The target is the bacterial nitrite reductase [NAD(P)H] small subunit.

Target sequence: MDKGKGGKYMNTQQVNLGSIDQIGLGHGHCFIVEGKKIAVFRLRGGELKAIEHLCPHDQGPLADGMIGDGKVVCPLHGHKFDLSTGEGSEGRECVKVFKIEEKDGQIFVEVF

Starting nanobody, numbered sequentially along the chain: QVQLQESGGGLVQPGGSLRLSCAASGFTDYPSGMGWVRQAPGEGREWVSAINVVSGRPYYADSVKGRFTIARDNVKNTLYLLMDSLKSDDTAVYYCARLAAGGRYDGLEYAYWGQGTQVTVSS

The predicted pose of the binder on its target:
């Protein structure tokens, strides 16, 4: 969301994470961006998704989770999170979602 | 500085209605979830309702489901709680709250809290 910043966002800031080749198709990778751990996933169709890395239930490393049907499965206790909305499938929990894009083989994420 | 400001509380008769508002300012990030938590005199805090800001999906405590409606105005960046069919045991201070990152909506580990607005349901 980058709508001229009239609303609640003060500024939108992209950070270049480097080459998309750091992430295998169908896999995730944890990046540390301005002190935050961000899990970035490269879906088999080539699409990038970015969420917070630590599962809110058990601190599981979501970047290491299995990906399927637009969700990631936390490797510790199997909680699933929607990669587009952050909604958890177990109870009333969520993860933060970050806007992310690939341009000319490079990864850009908005972190604020 | 980040701030949440509630308004809309007051005195109402049983069966009445109120609308609470929460204006957010000073935040530099997009929130994952916002909600309402209440505290009756002499009691602990009780989660009331939350909304996933990305999906718009609402969540309600069983005690308010069907009577309360949470909504967010994206243009004004204002969170609302529409309270209908109010009962005496809805009397409490109502707090607006916001997650800093992900978390549980029905927990009490919100990172940011407003000052609270008093709702009193009394004959």
């Amino acid at each position: 969301m980058d709508k001229g910043k009239g609303g609640k966002y003060m500024n939108t800031q992209q950070v270049n994470l480097g080459s998309i080749d750091q992430i295998g198709l169908g896999h995730g990778h944890c990046f540390i961006v301005e002190g935050k751990k961000i899990a970035v996933f490269r879906l088999r169709g080539g699409e990038l998704k970015a969420i917070e890395h630590l599962c809110p239930h058990d601190q599981g490393p979501l970047a290491d989770g299995m990906i399927g049907d637009g969700k990631v499965v936390c490797p510790l206790h199997g909680h699933k999170f929607d990669l587009s909305t952050g909604e958890g499938s177990e109870g009333r929990e969520c993860v933060k979602v970050f806007k992310i894009e690939e341009k000319d083989g490079q990864i850009f994420v908005e972190v604020f | 500085q980040v701030q949440l400001q509630e308004s809309g509380g007051g005195l109402v008769q049983p069966g009445g209605s109120l609308r609470l508002s929460c204006a957010a300012s000073g935040f530099t990030d997009y929130p994952s979830g916002m909600g309402w938590v209440r505290q009756a005199p002499g009691e602990g805090r009780e989660w009331v309702s939350a909304i996933n800001v990305v999906s718009g999906r609402p969540y309600y405590a069983d005690s308010v489901k069907g009577r309360f409606t949470i909504a967010r105005d994206n243009v004004k960046n204002t969170l609302y709680l529409l309270m209908d069919s109010l009962k005496s045991d809805d009397t409490a201070v109502y707090y607006c709250a916001r997650l800093a990152a992900g978390g549980r909506y029905d927990g009490l580990e919100y990172a940011y809290w407003g000052q609270g607005t008093q709702v009193t349901v009394s004959s």

All structures and binding effects are computed predictions that await experimental confirmation.

## S32A

Binder S32, in CDR1, only grazes target C94, V95 and K96. S32A yields a binder predicted to be tighter, and this mutant becomes the reference. Alanine makes the same marginal contacts, so no new interaction explains the gain. Removing a hydroxyl may lower the cost of shedding water at this site.

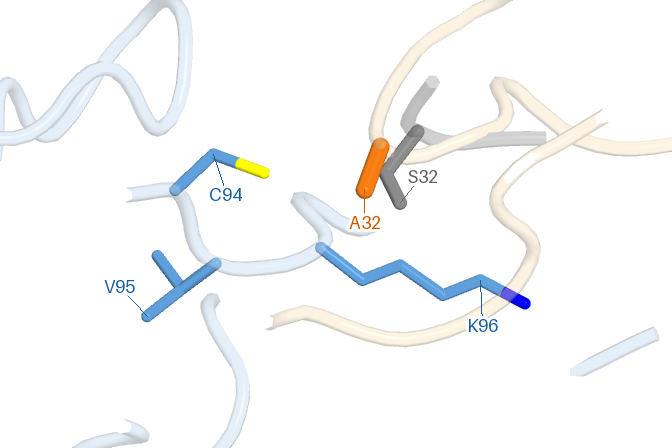
S32A is shown beside target C94, V95 and K96, with the old side chain gray, the new one orange and target residues blue. Throughout, dashed lines are the polar contacts of just the one model drawn; the text follows the consensus of the predictions, so the two can differ.

## G26R/F27I/T28Y/G103E

In the binder's CDR1, G26 and F27 brush target M10, and T28 rests on target F112. In CDR3, G103 shares a backbone hydrogen bond with target C94. G26R/F27I/T28Y/G103E renders the modelled binder far less sticky and is dropped. The mutant cannot be placed reliably on the target. Glutamate may obstruct the close backbone approach that glycine allows, but no single mutation can be blamed.

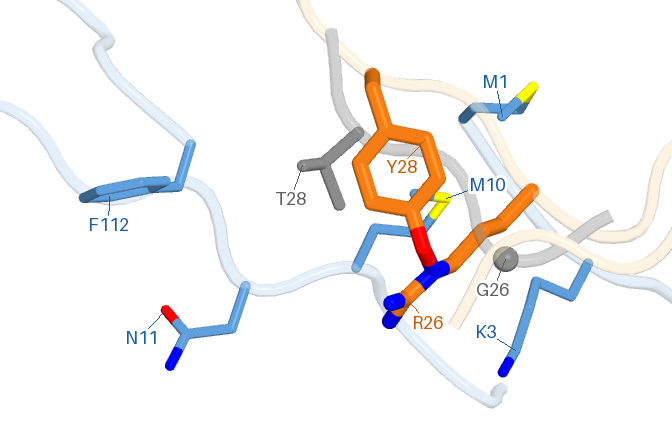
T28Y and G26R are laid onto the reference pose near target M10, N11 and F112.

## Y30A

Binder Y30, in CDR1, lies against target K99. In the Y30A mutant, the predicted hold on the target is about the same, and the reference stands. The A30 backbone hydrogen-bonds to target K96, while binder D29 loses its packing against that lysine. The new bond may offset the lost packing.

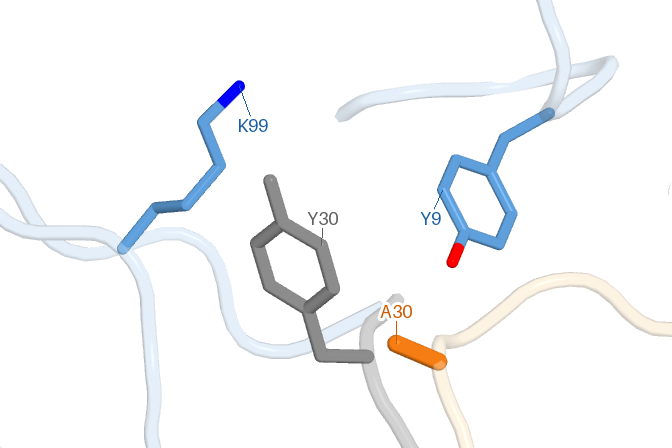
Y30A is shown with target Y9 and K99.

## N52I

Binder N52, in CDR2, hydrogen-bonds to the backbone of target T85 and leans on target E87. Introducing N52I brings no appreciable shift in computed binding, and it is not kept. Isoleucine contacts target E87 and C94, and the binder resettles so that its Y30 hydrogen-bonds to target K96 and V97. These gains may compensate for the missing bond to T85.

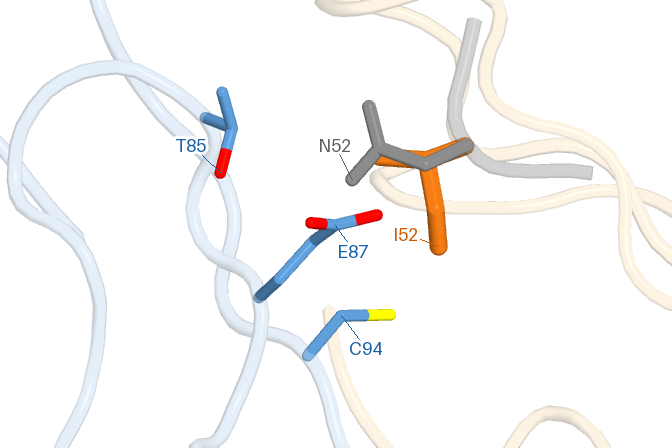
N52I is shown with target T85, E87 and C94.

## F27L

Binder F27, in CDR1, has only glancing contact with target M10. Per the model, F27L impairs recognition of the target, so phenylalanine stays. Leucine reaches target F112 in an altered pose, where binder R57 gains a salt bridge to target E87 and binder D29 loses packing against target K96. These mixed changes do not clearly explain the decline.

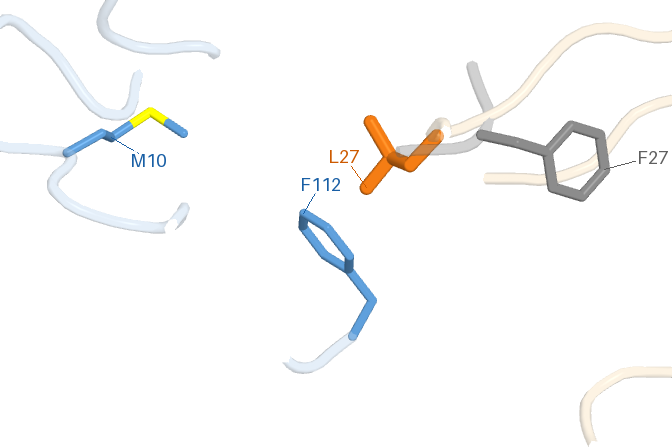
F27L is shown with target M10 and F112.

## D29W

Binder D29, in CDR1, sits against target K96 and forms a salt bridge with it. D29W yields a binder predicted to be far looser and is discarded. Tryptophan only skims target K96 and F112, and the binder moves, gaining some contacts elsewhere. The likely cause is the exchange of a charge pair for a bulky ring that finds little to rest on.

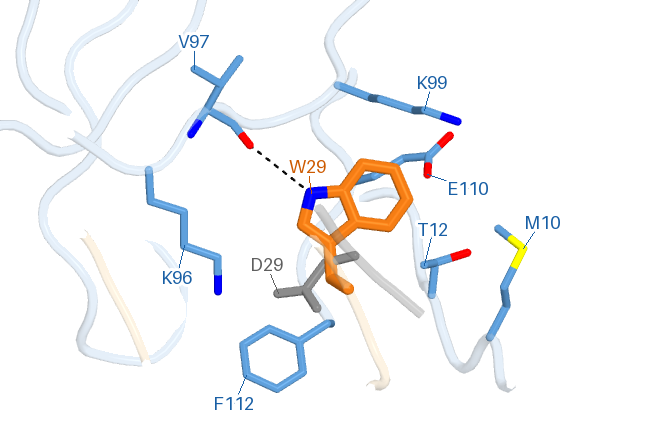
D29W is shown among target residues including K96, V97 and F112.

## Y105I

Binder Y105, in CDR3, lies against target R92 and C94 and shares a backbone hydrogen bond with R92. Y105I renders the modelled binder much less sticky and is rejected. Isoleucine retains those contacts, but the binder repositions and its framework W47 leaves target R92. A branched side chain probably cannot reproduce the broad, flat face that an aromatic ring offers arginine.

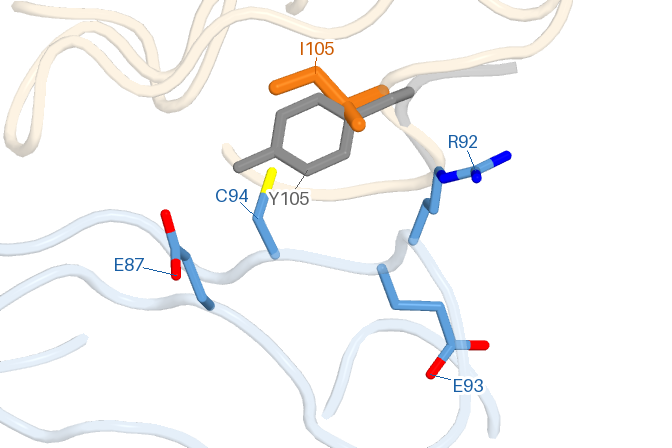
Y105I is shown with target E87, R92, E93 and C94.

## V54I

Binder V54, in CDR2, rests against target T85. In the V54I mutant, the predicted hold is stronger, and V54I joins S32A in the reference. Isoleucine keeps the T85 contact and also reaches target V97. Its extra carbon probably extends the hydrophobic contact without disturbing neighbouring interactions.

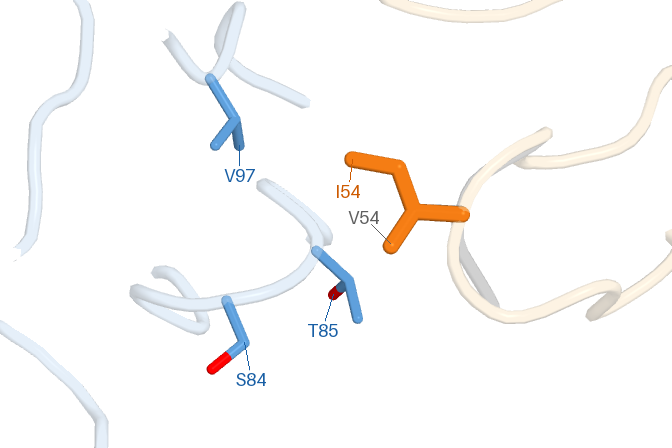
V54I is shown with target S84, T85 and V97.

## A100W

Binder A100, in CDR3, makes slight contact with target K96. Introducing A100W brings a large decline in computed binding, so alanine is retained. Tryptophan settles against target F112, a contact that does not explain the loss. The large ring may strain the loop or crowd the space around K96.

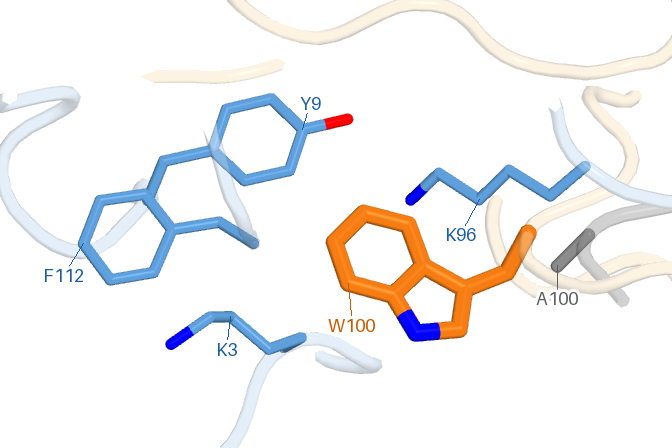
A100W is shown with target K3, Y9, K96 and F112.

## D106L

Binder D106, in CDR3, lies alongside target R92 and forms a salt bridge with it. Per the model, D106L severely impairs recognition, and the reference is unchanged. Leucine scarcely reaches R92, binder W47 loses contact with it, and the hydrogen bonds around target E87 rearrange. The arginine appears to need an acidic partner, which a nonpolar side chain cannot replace.

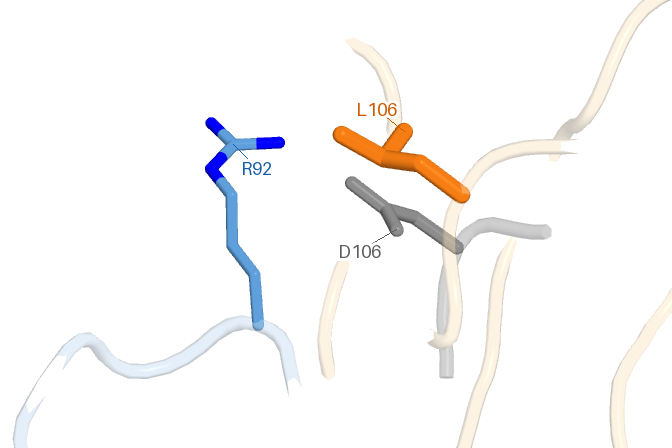
D106L is shown with target R92.

## A101L

Binder A101, in CDR3, lightly brushes target E52. A101L yields a binder predicted to be roughly equivalent to the reference and is not adopted here. Leucine lies against target K96. Lysine's aliphatic stem can accommodate a nonpolar neighbour, but this contact alone appears to add little.

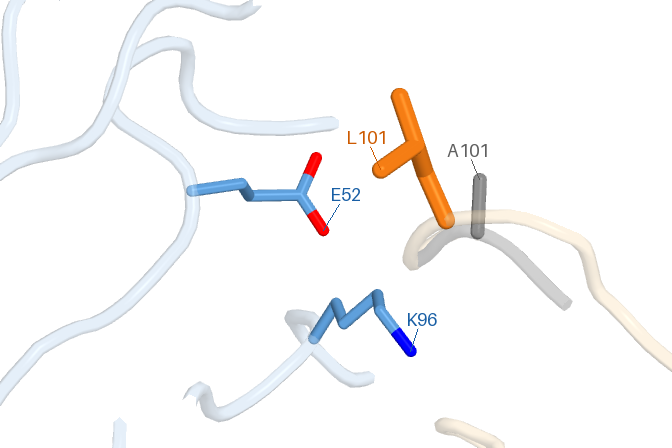
A101L is shown with target E52 and K96.

## V53W

Binder V53, in CDR2, has no consistent contact with the target. V53W renders the modelled binder neither more nor less sticky, and the reference stands. Tryptophan also finds no lasting partner, which suggests that its bulk stays outside the interface.

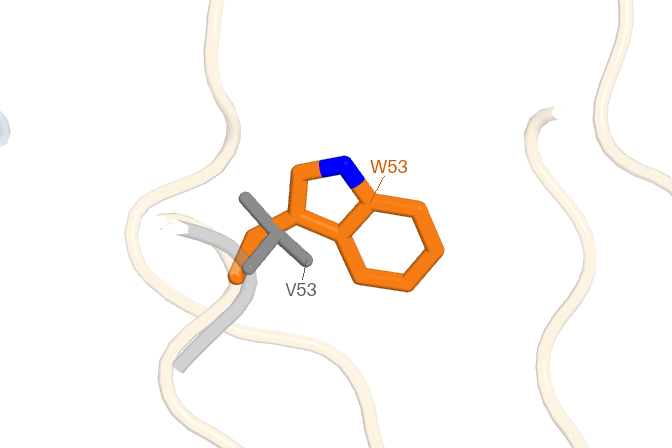
V53W is shown with no target residue near enough to draw.

## Y30A/V53W/L99Q/A101L

Binder Y30 rests on target K99, while binder V53 has no regular partner. In CDR3, L99 and A101 graze target C94 and E52, respectively. In the Y30A/V53W/L99Q/A101L mutant, the predicted hold is stronger, and all four mutations enter the reference.

Target K96 now meets both the binder's A30 backbone, through a hydrogen bond, and its L101 side chain. Binder W53 remains unengaged and Q99 remains marginal. Elsewhere, binder N52 and Y105 gain hydrogen bonds to target E87, and binder K65 no longer sits near the like-charged target R92. Three of the mutations have little effect singly and L99Q is untested alone, so the gain can only be assigned to the set.

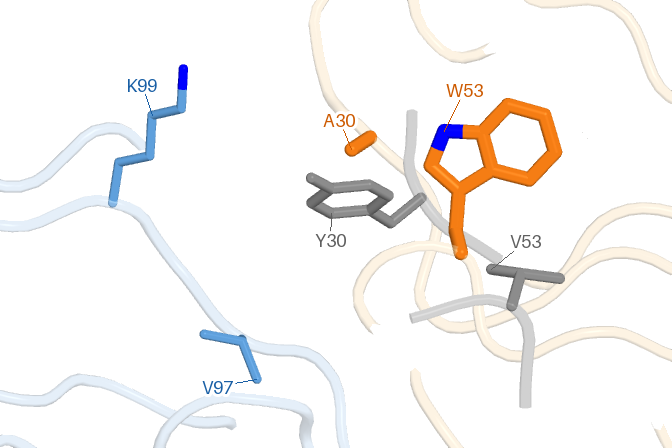
Y30A and V53W are shown with target V97 and K99.

## N52L

Binder N52 now hydrogen-bonds to target E87 as well as to the target T85 backbone. Introducing N52L brings a decline in computed binding, so asparagine stays. Leucine touches target E87 and C94 but makes neither bond, and binder W47, Y59 and Y60 lose contacts with target R92. Because N52I is tolerated in an earlier reference, the cost may reflect leucine's shape or the changed surroundings as much as the lost polarity.

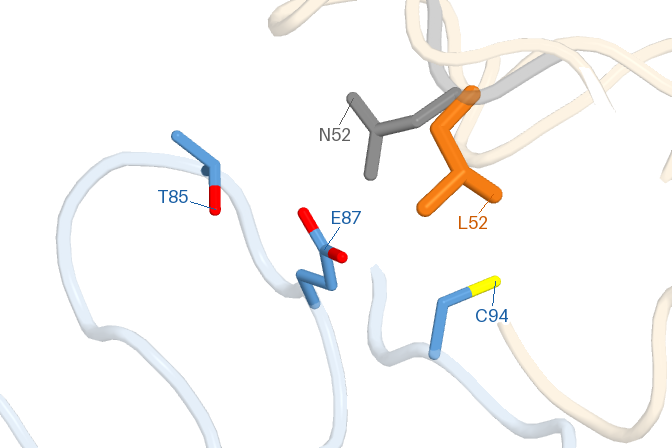
N52L is shown with target T85, E87 and C94.

## F27V

Binder F27 has no persistent target contact in this reference. Per the model, F27V leaves recognition essentially intact, and it is not carried forward. Valine lies against target Y9 and shares a backbone hydrogen bond with target M10, while binder N52 and Y105 lose their hydrogen bonds to target E87. The gains and losses may cancel.

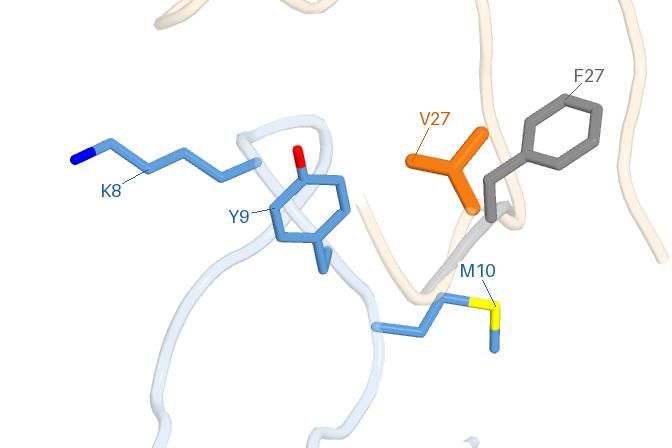
F27V is shown with target K8, Y9 and M10.

## R57Y

Binder R57, in CDR2, now makes only faint contact with target E87. R57Y yields a binder predicted to match the reference, which is retained. Tyrosine is similarly peripheral to E87, and binder T28 gains a contact with target M10. The positive charge at this position appears dispensable.

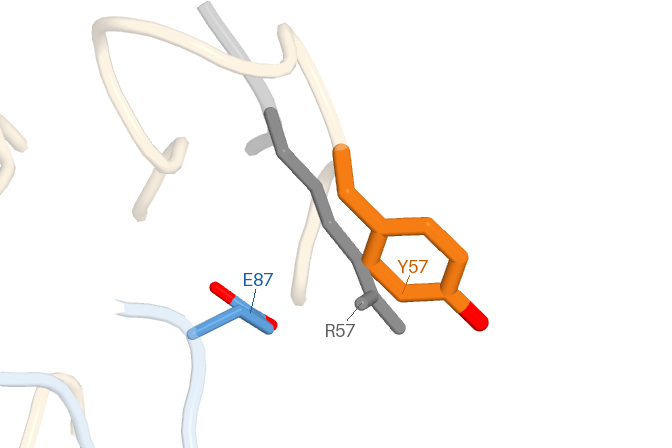
R57Y is shown with target E87.

## G26L/G103K/R104W/D106E

Binder G26, in CDR1, has no stable partner. In CDR3, G103 bonds to the backbone of target C94, R104 skims target R92 and E93, and D106 forms the salt bridge to R92. G26L/G103K/R104W/D106E renders the modelled binder far less sticky and is dropped. No reliable binding geometry emerges. Both mutants that replace G103 behave this way, hinting that glycine matters there, although neither isolates it.

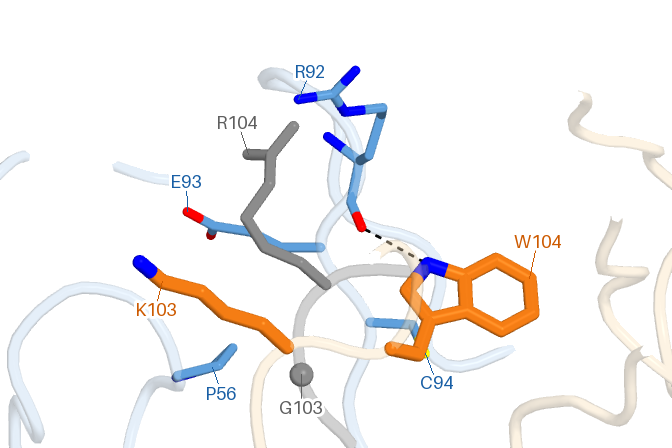
R104W and G103K are shown with target P56, R92, E93 and C94.

## Y105I in the updated reference

Binder Y105 now hydrogen-bonds to target E87 and touches target E93, in addition to its contacts with R92 and C94. In the Y105I mutant, the predicted hold is far weaker, and tyrosine is kept. Isoleucine preserves only the R92 and C94 interactions, and binder N52 and Y59 also lose their hydrogen bonds to E87. Since the penalty appears whether or not the tyrosine bonds to E87, the ring itself is probably important.

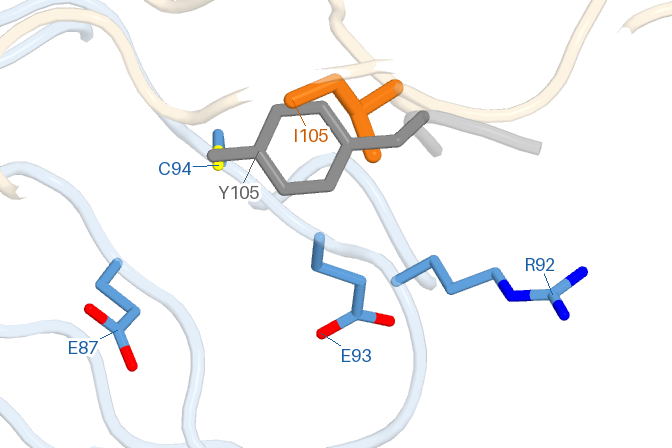
Y105I is shown in the updated reference with target E87, R92, E93 and C94.

## Best design and interface preferences

The best design is Y30A/S32A/V53W/V54I/L99Q/A101L. It is predicted to bind far better than the starting nanobody, and its interface is modelled with confidence.

Final sequence: QVQLQESGGGLVQPGGSLRLSCAASGFTDAPAGMGWVRQAPGEGREWVSAINWISGRPYYADSVKGRFTIARDNVKNTLYLLMDSLKSDDTAVYYCARQALGGRYDGLEYAYWGQGTQVTVSS

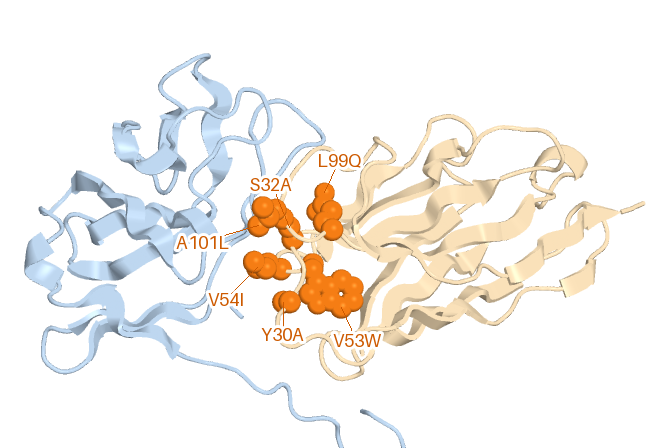
The final complex is shown with the target pale blue, the binder pale orange and the mutated side chains as orange spheres.

The predictions favor a binder that surrounds target R92, using an acidic side chain at 106 and an aromatic ring at 105, supported by binder W47, Y59 and the Y60 backbone. They also favor an acid at binder position 29 to pair with target K96. Target E87 takes hydrogen bonds from binder N52, Y59 and Y105, while binder G102 and G103 offer their backbones to target E52 and C94.

Around these anchors, the predictions favor modest nonpolar changes in the binder: alanine at 32, and isoleucine at 54 to reach target V97. Binder positions 30, 53, 57 and 101 tolerate the substitutions tried. The changes to avoid are hydrophobic replacements for D29 or D106, loss of the ring at 105, tryptophan at 100, leucine at 27 or 52 and, less certainly, a long charged side chain in place of G103.